The target is a flagellar FlbD family protein from Pigmentibacter.

Target sequence: MIKLTRIDGTEIFLNHMNIQWIECIPDTTITVMNGARIIVKEKIEEVLNLIRVELKIEQQLTVASPENYFLNTKFENEEKSSQKT

Starting nanobody, numbered sequentially along the chain: QVQLQESGGGLVQPGGSLRLSCAASGLTVEYYNMGWFRQAPGKEREFVAMIRAIGGITDYADSVKGRFTISRDNGKNTVYLQMDSLKPEDTAVYYCAASKRIFIGPVDIGAFDSWGQGTQVTVSS

Co-folded model of the target and the binder:
């Protein structure tokens, strides 16, 4: 979960796994898997660093439990196959 | 304004090596999905390699896997393509590309929307 601030100042907690993509137009805009868009005050670099921290924690837990590491790797391999089209 | 400038192309013999560079301005390569594409004469532009913003994860076309390595130097804001064991089939114009949408999961190759001018790589006869 990452903590973000909507443009109206309200706080949200977002599951980083639910993020599809991020863009700057000109505000940082997060598109989630269901297509909903969330506009936040954080700069794109800050959002990416928050996601990287969450992913690094998950990788550390996955390395300590090899079965969980495989799940993370499998997800990325499926995405790679889709990108070829 | 995003600008991507490729360099390092040239003529090389089969089995040789080249390293391409892509110097970026108007974006920070650390935070964007960066890639290399190529276009041979009379063919459509094809994907070669990418390095993702998240985790530095790399992806390769099957035709170059094991021979090419994409990397980046965040301090120089530059992306590299190390090309080893070059074949005549690798002869093409190589383009550096960036995606303004930063995908966390699957990256749609069609989302690359910023392009350099290209650098010619010729693997001799």
């Amino acid at each position: 979960m990452i903590k973000l601030t909507r443009i109206d100042g309200t706080e949200i907690f977002l599951n980083h796994m639910n993020i599809q993509w991020i863009e700057c137009i000109p505000d940082t805009t997060i598109t989630v898997m269901n297509g909903a868009r969330i506009i936040v005050k954080e700069k794109i670099e800050e959002v990416l660093n928050l996601i990287r921290v969450e992913l690094k924690i998950e990788q550390q837990l996955t390395v300590a439990s090899p079965e969980n590491y495989f799940l993370n790797t499998k997800f990325e391999n499926e995405e790679k196959s889709s990108q070829k089209t | 304004q995003v600008q991507l400038q490729e360099s390092g192309g040239g003529l090389v013999q089969p089995g040789g090596s080249l390293r391409l560079s892509c110097a970026a301005s108007g974006l920070t390569v650390e935070y964007y999905n960066m890639g290399w594409f190529r276009q041979a004469p009379g063919k459509e532009r094809e994907f070669v390699a990418m390095i993702r913003a998240i985790g530095g994860i790399t992806d390769y076309a099957d035709s170059v896997k094991g021979r090419f390595t994409i990397s980046r130097d965040n301090g120089k804001n530059t992306v590299y393509l190390q090309m080893d064991s070059l074949k005549p089939e690798d002869t093409a114009v190589y383009y550096c590309a960036a995606s303004k949408r930063i995908f966390i999961g699957p990256v749609d190759i069609g989302a690359f929307d910023s392009w350099g001018q290209g650098t010619q790589v010729t693997v001799s006869s």

All structures and effects described here come from computation, and none has been measured by experiment.

The first design is E30W/R101M. The binder's Glu30, in CDR1, lies against the target's Arg52, forming a salt bridge and a backbone hydrogen bond, while Arg101 in CDR3 rests on target Trp21 and pairs with Glu23. The change is computed to be highly unfavorable, and no reliable pose emerges. Both swaps remove a charge that faced its opposite, which may explain the loss, though their effects cannot be separated.

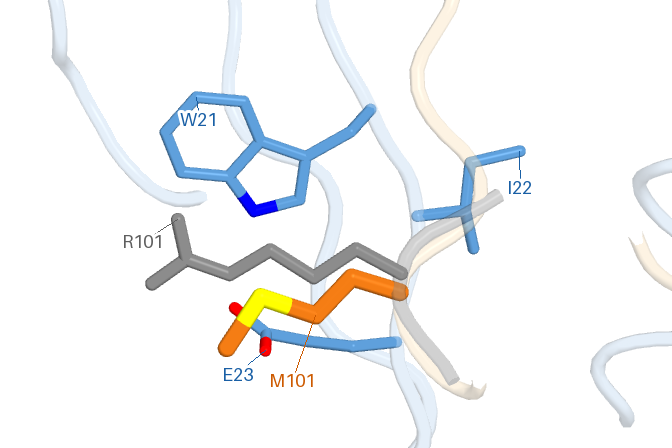
R101M laid onto the earlier pose by target Trp21, Ile22 and Glu23, with the old side chain gray, the new one orange and the target blue. The close-ups each come from a single predicted structure, whose polar contacts are dashed; the description keeps to bonds found in a majority of the models.

Y31E/I57M alters CDR1 and CDR2. Binder Tyr31 sits against Glu45, Leu48 and Arg52 on a target helix, whereas Ile57 only grazes target Glu76. The pair ranks far worse than the starting nanobody, which remains the working design, and its placement is uncertain. A glutamate at 31 would plausibly be repelled by Glu45 and be a poor partner for the nonpolar Leu48.

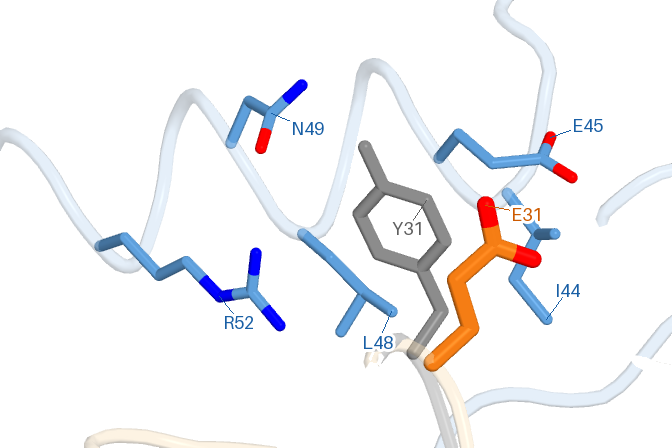
Y31E laid onto the earlier pose, near target Glu45, Leu48 and Arg52.

In CDR3, I104L/G105A replaces an isoleucine that contacts target Ile19 and hydrogen-bonds, main chain to main chain, with Gln20. Gly105 has no lasting contact. The calculation disfavors this design and gives it no dependable pose. Leucine lacks the β-branch that suits isoleucine to an extended backbone, so pairing with the target's strand may suffer, although the alanine could also contribute.

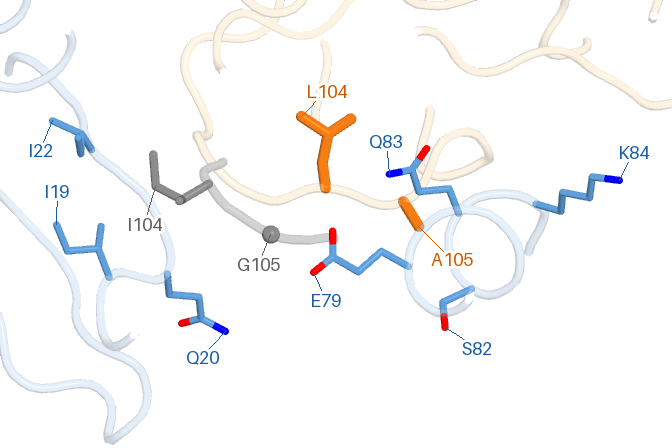
I104L/G105A laid onto the earlier pose, with target Ile19, Gln20 and Ile22.

Y31L/F103N exchanges two aromatic residues: Tyr31 on the target helix, and CDR3's Phe103, which leans on target Trp21. The result is inferior by the score, with the binding mode unresolved. Asparagine offers a tryptophan little nonpolar surface, a likely cost that cannot be separated from that of the leucine.

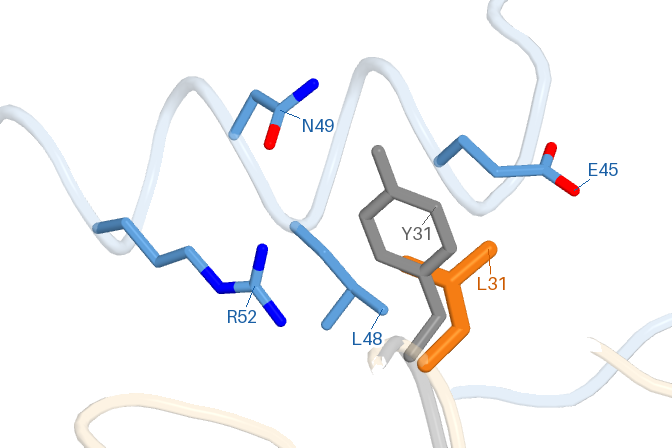
Y31L laid onto the earlier pose beside target Glu45, Leu48 and Arg52.

E30D/I109T shortens the acid facing target Arg52 and replaces a CDR3 isoleucine that has no regular contact with the target. It ranks about level with the working design and is not adopted. In a shifted pose, Asp30 keeps the salt bridge and backbone hydrogen bond but no longer packs against the arginine, and Thr109 stays clear of the target. Either acid appears able to serve here.

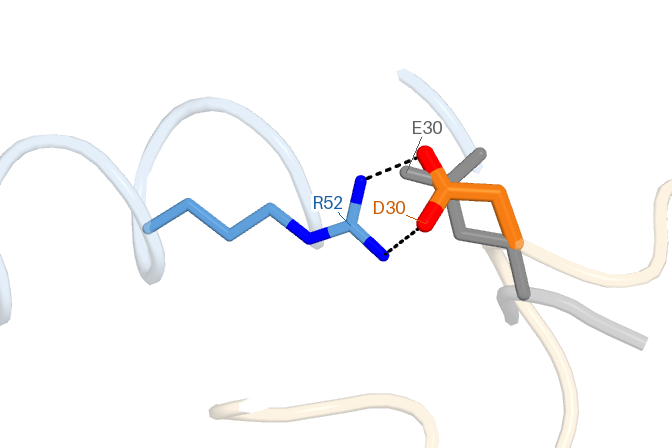
E30D with target Arg52.

Two arginines enter with I57R/P106R, one replacing the isoleucine that brushes target Glu76, the other a CDR3 proline with no stable contact. The calculation is essentially indifferent, so the working design stands. Arg57 finds no steady partner and Arg106 just reaches target Tyr69, while the binder moves so that its Ile54 gains contact with target Leu48 and Arg52. Both swapped positions seem peripheral enough to accept a long, charged side chain.

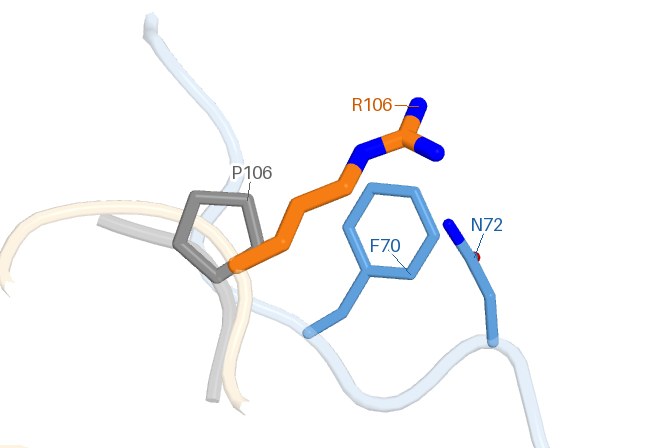
P106R near target Phe70 and Asn72, with the old binder laid onto the new pose.

K100S/I104T puts small hydroxyl side chains into CDR3. Lys100 lightly touches target Ile22 and Glu23, and Ile104 is the residue seated on target Ile19. This design is strongly disfavored by the calculation and cannot be placed reliably. Threonine keeps the β-branch but is smaller and more polar, so it may be a poor fit for the nonpolar surface around Ile19.

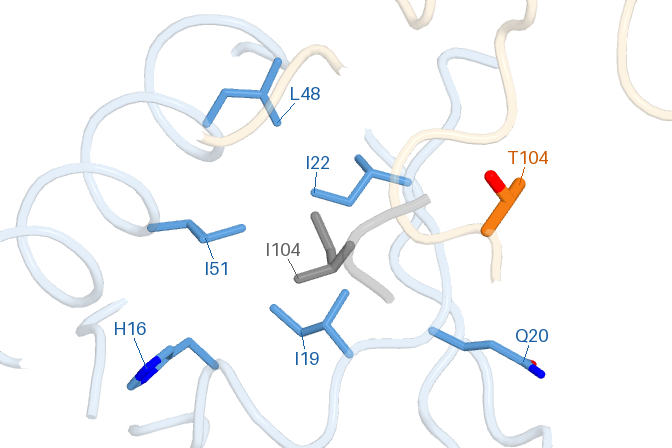
I104T laid onto the earlier pose, among target Ile19, Gln20, Ile22, Leu48 and Ile51.

I102V/I104W changes Ile104 together with binder Ile102, whose backbone hydrogen-bonds to target Ile22 while its side chain meets Ile44 and Leu48. The design ranks much worse, without a trustworthy pose. Valine may leave a gap, and tryptophan may crowd the space between the target's strand and helix. Leucine, threonine and tryptophan at 104 have each appeared in a poorer design, suggesting a need for isoleucine's particular shape, though none was tested alone.

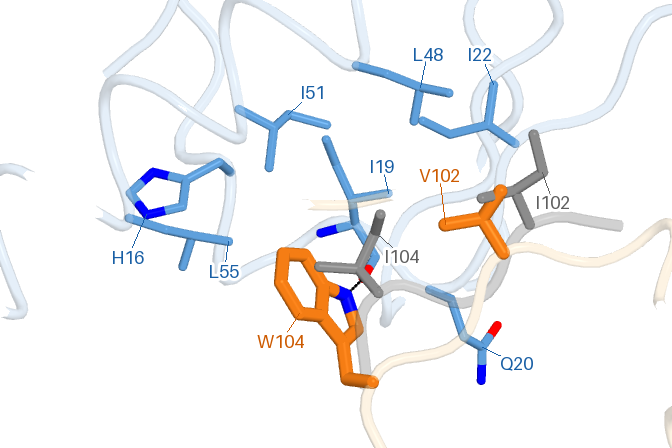
I104W/I102V with target Ile19, Gln20, Ile22, Leu48 and Ile51.

I57R/I109G involves two binder isoleucines at the margins, Ile57 skimming target Glu76 and Ile109 holding no contact. It is far inferior by the score, and the pose is undetermined. Contacts do not explain this. Since Arg57 was tolerated earlier, suspicion falls on the glycine, which may loosen CDR3 in a way that threonine did not.

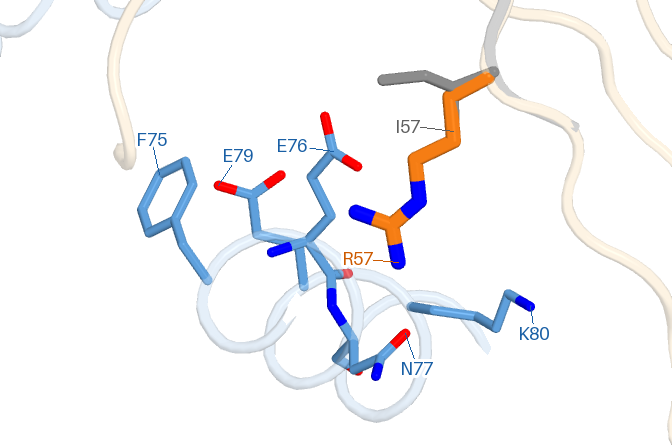
I57R laid onto the earlier pose, near target Phe75, Glu76 and Asn77.

D59E/G105D places acids at a CDR2 and a CDR3 position, neither of which has a consistent target contact. The computed effect is roughly neutral, and the swaps are left behind. Glu59 reaches target Lys74 to form a salt bridge, while Asp105 remains unengaged. As the pose moves, binder Tyr31 gains contact with target Ile44 and a hydrogen bond to Glu45, and Ile54 meets target Ile51. However, Tyr31 leaves target Arg52, and Glu30 loses its salt bridge and hydrogen bond there, so gains and losses probably cancel.

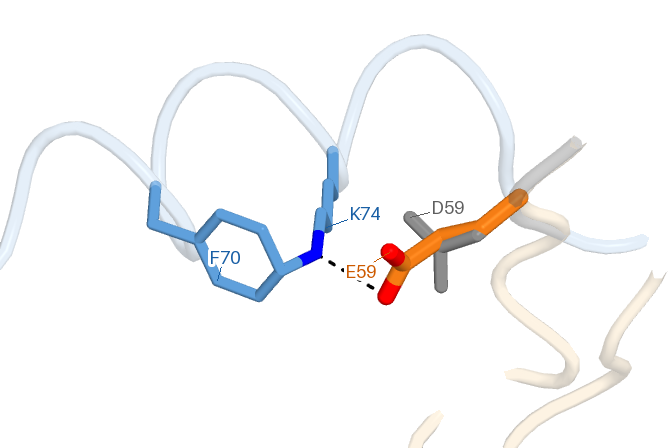
D59E with target Phe70 and Lys74, the old binder laid onto the new pose.

R101M/V107H replaces the CDR3 arginine that engages target Trp21 and Glu23, along with a valine that makes no steady contact. The calculation finds it very unfavorable and settles on no clear pose. R101M is common to this design and the first, which points toward position 101. Methionine can reproduce neither the arginine's charge nor its flat guanidinium group, a good partner for tryptophan.

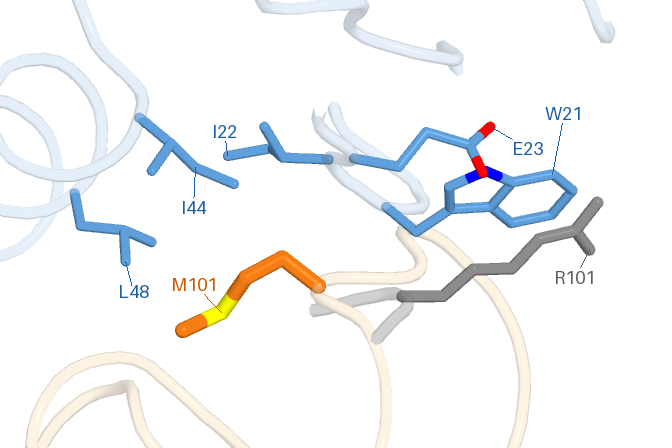
R101M laid onto the earlier pose, with target Trp21, Ile22 and Glu23.

With Y31T/F103V, β-branched residues replace the binder's rings on target Leu48 and Trp21, respectively. The design ranks far below the working design, and its position on the target is unclear. Valine is hydrophobic but probably too short to cover Trp21 as phenylalanine does. Threonine may add to the cost.

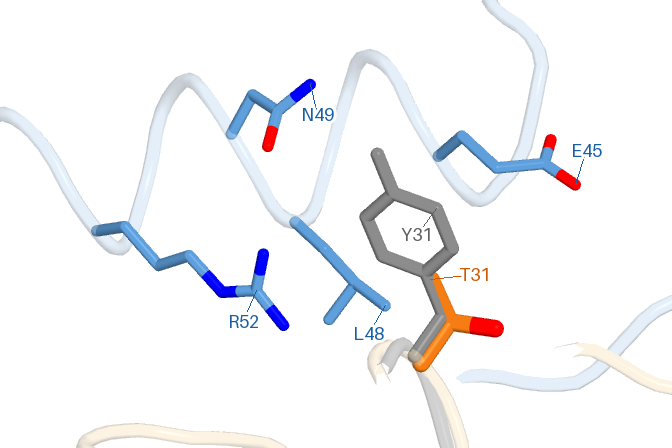
Y31T laid onto the earlier pose by target Glu45, Leu48 and Arg52.

Y31I/I102M alters two binder residues that share target Leu48, with Tyr31 also touching Glu45 and Arg52, and Ile102 also touching Ile44. The calculation disfavors it heavily and yields no credible pose. Both flanks of Leu48 are reshaped at once, and flexible methionine may support the backbone pairing with target Ile22 less well than isoleucine. Keeping a position hydrophobic does not appear to be enough.

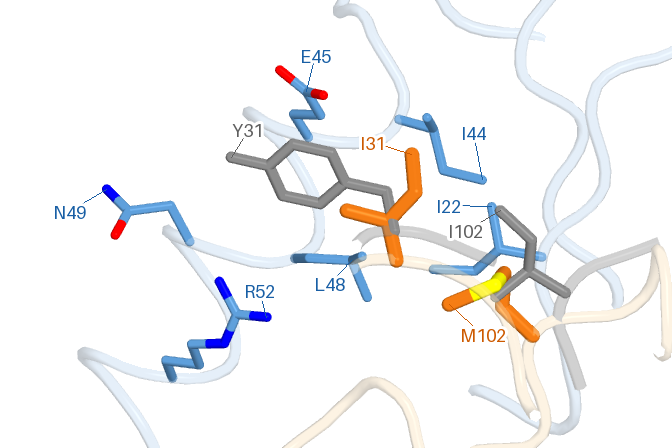
I102M/Y31I with target Ile22, Ile44, Glu45, Leu48 and Arg52.

K100N/I109N introduces asparagines in CDR3, where Lys100 skims target Ile22 and Glu23 and Ile109 has no fixed partner. It is computed to be unfavorable, with an uncertain pose. So little direct contact is at stake that the cause may lie in the loop's own conformation.

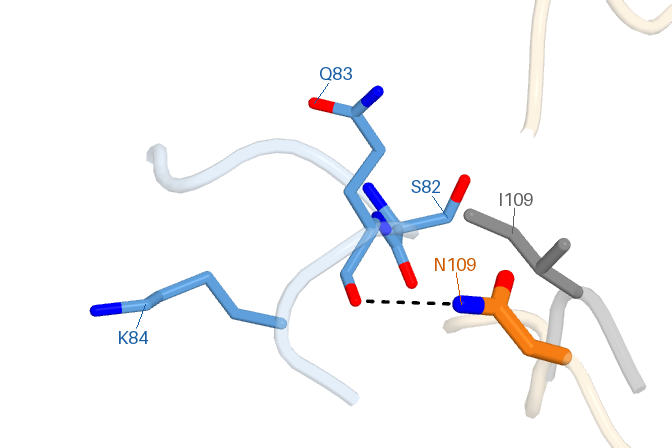
I109N with target Ser82, Gln83 and Lys84.

I54M/P106N swaps the CDR2 isoleucine that rests on the target's Leu55, plus a proline without regular contact. This combination is much inferior by the score and has no well-defined pose. Position 106 accepted arginine, so the methionine is the likelier cause, perhaps fitting the helix less snugly than a compact isoleucine.

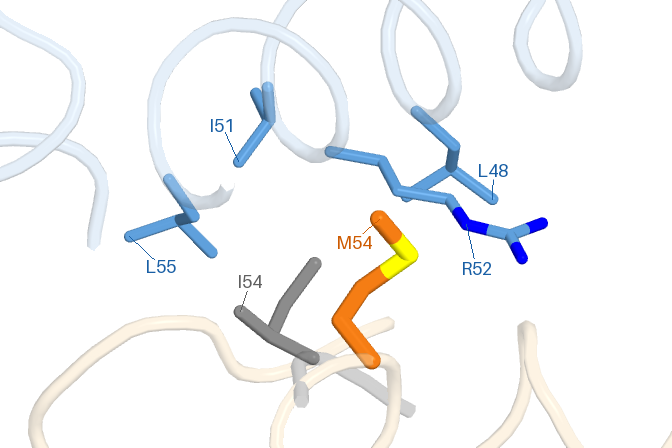
I54M with target Leu48, Ile51, Arg52 and Leu55.

N33D/K100S changes a CDR1 asparagine that has no persistent target contact and the lysine at the edge of target Ile22 and Glu23. It is computed to be highly favorable and becomes the working design. The pose shifts, yet Asp33 still makes no steady contact and Ser100 touches the same residues just as lightly, so the swapped residues' contacts do not account for the gain. Better loop organization or the reduced positive charge may be responsible. Ser100 is evidently acceptable in this setting, which adds to the case against Thr104 in the earlier K100S/I104T design.

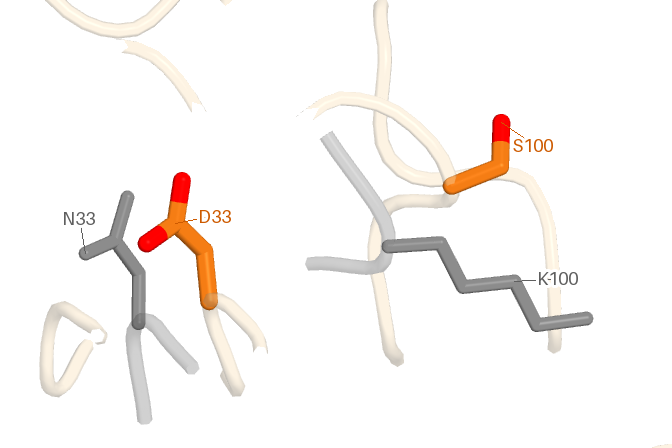
K100S/N33D, with no target residue close enough to be drawn.

On this new background comes I54L/R101F. Binder Ile54 now lies on target Leu48, and Arg101 still engages Trp21 and Glu23, though it is also near the like-charged target Arg37. The design ranks far worse and lacks a reliable pose. Any relief from repulsion seems outweighed by losing the arginine, the β-branch at 54, or both, in line with the methionine swaps at these positions.

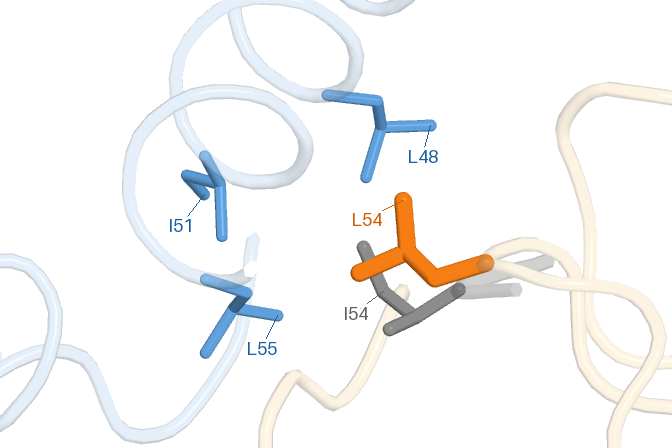
I54L laid onto the earlier pose, beside target Leu48, Ile51 and Leu55.

Y31N/D59T replaces the tyrosine, now against target Glu45 and Leu48, and a CDR2 aspartate that holds no contact. By the score it is about equal to the working design, which is kept. Asn31 touches the same target residues, Thr59 stays free, and a shift in pose takes binder Arg101 away from target Arg37. A ring at 31 therefore seems dispensable on this background. The earlier losses with glutamate, leucine, threonine and isoleucine may reflect those particular side chains, their accompanying swaps or the older background.

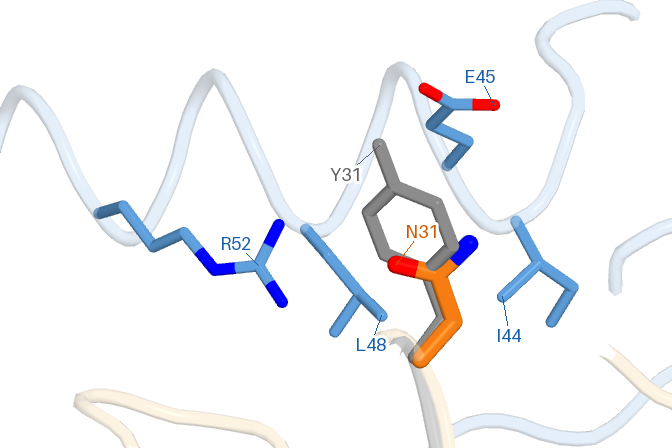
Y31N with target Ile44, Glu45, Leu48 and Arg52, the old binder laid onto the new pose.

G55L/F103Y adds a side chain at a CDR2 glycine with no stable contact, and a hydroxyl to the ring on target Trp21. The calculation favors it, and it becomes the working design. The binder's new Leu55 settles against the target's Arg52, Leu55 and Lys56, while Tyr103 stays on Trp21. In the adjusted pose, binder Gly105 gains a main-chain hydrogen bond to target Gln20, and Arg101 is clear of Arg37, although its salt bridge to Glu23 is absent. Wider coverage of the helix and extended backbone pairing are plausible reasons for the gain, but neither swap was tested alone.

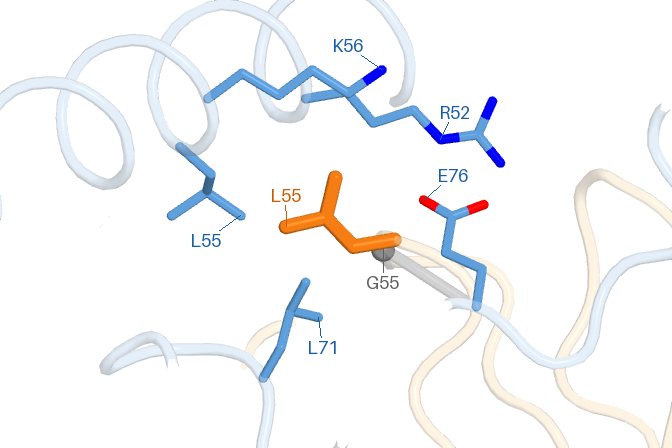
G55L with target Arg52, Leu55 and Lys56, the old binder laid onto the new pose.

The best design overall carries N33D/G55L/K100S/F103Y. It ranks far better than the starting nanobody, and its interface is predicted with confidence.

Final sequence: QVQLQESGGGLVQPGGSLRLSCAASGLTVEYYDMGWFRQAPGKEREFVAMIRAILGITDYADSVKGRFTISRDNGKNTVYLQMDSLKPEDTAVYYCAASSRIYIGPVDIGAFDSWGQGTQVTVSS

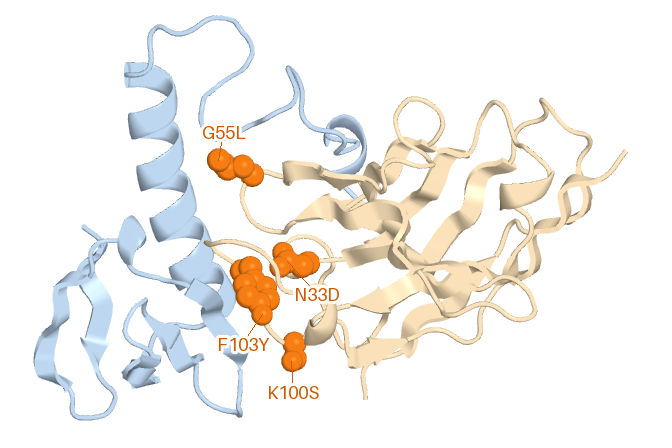
The whole final complex, with the target pale blue, the binder pale orange and the side chains that differ from the start as orange spheres.

The predictions favor a binder that pairs with the target's strand and covers the neighboring helix. CDR3 does the pairing, through backbone hydrogen bonds from Ile102 to target Ile22 and from Ile104 and Gly105 to target Gln20. Isoleucine is preferred at both 102 and 104, the first against target Ile44 and Leu48 and the second against Ile19, Ile22 and Ile51. Target Trp21 is best served by arginine at 101 and phenylalanine or tyrosine at 103, and the arginine's salt bridge to Glu23 appears optional.

Along the helix, the calculations favor an acid at binder position 30 facing target Arg52, which also hydrogen-bonds to the backbone of binder Ala53. They support tyrosine or asparagine at 31 over target Glu45 and Leu48, and isoleucine at 54 with leucine at 55 around the target's Leu55. Asp33 and Ser100 are worth keeping together despite their minimal contact, while positions 57, 59 and 106 look more permissive.

The predictions argue against replacing the isoleucines at 54, 102 and 104, even with similar hydrophobic residues, and against a nonpolar residue at 101, a small one at 103, an acid at 31, or glycine or asparagine at 109. Every swap was made as part of a pair, so these preferences for individual positions remain inferences.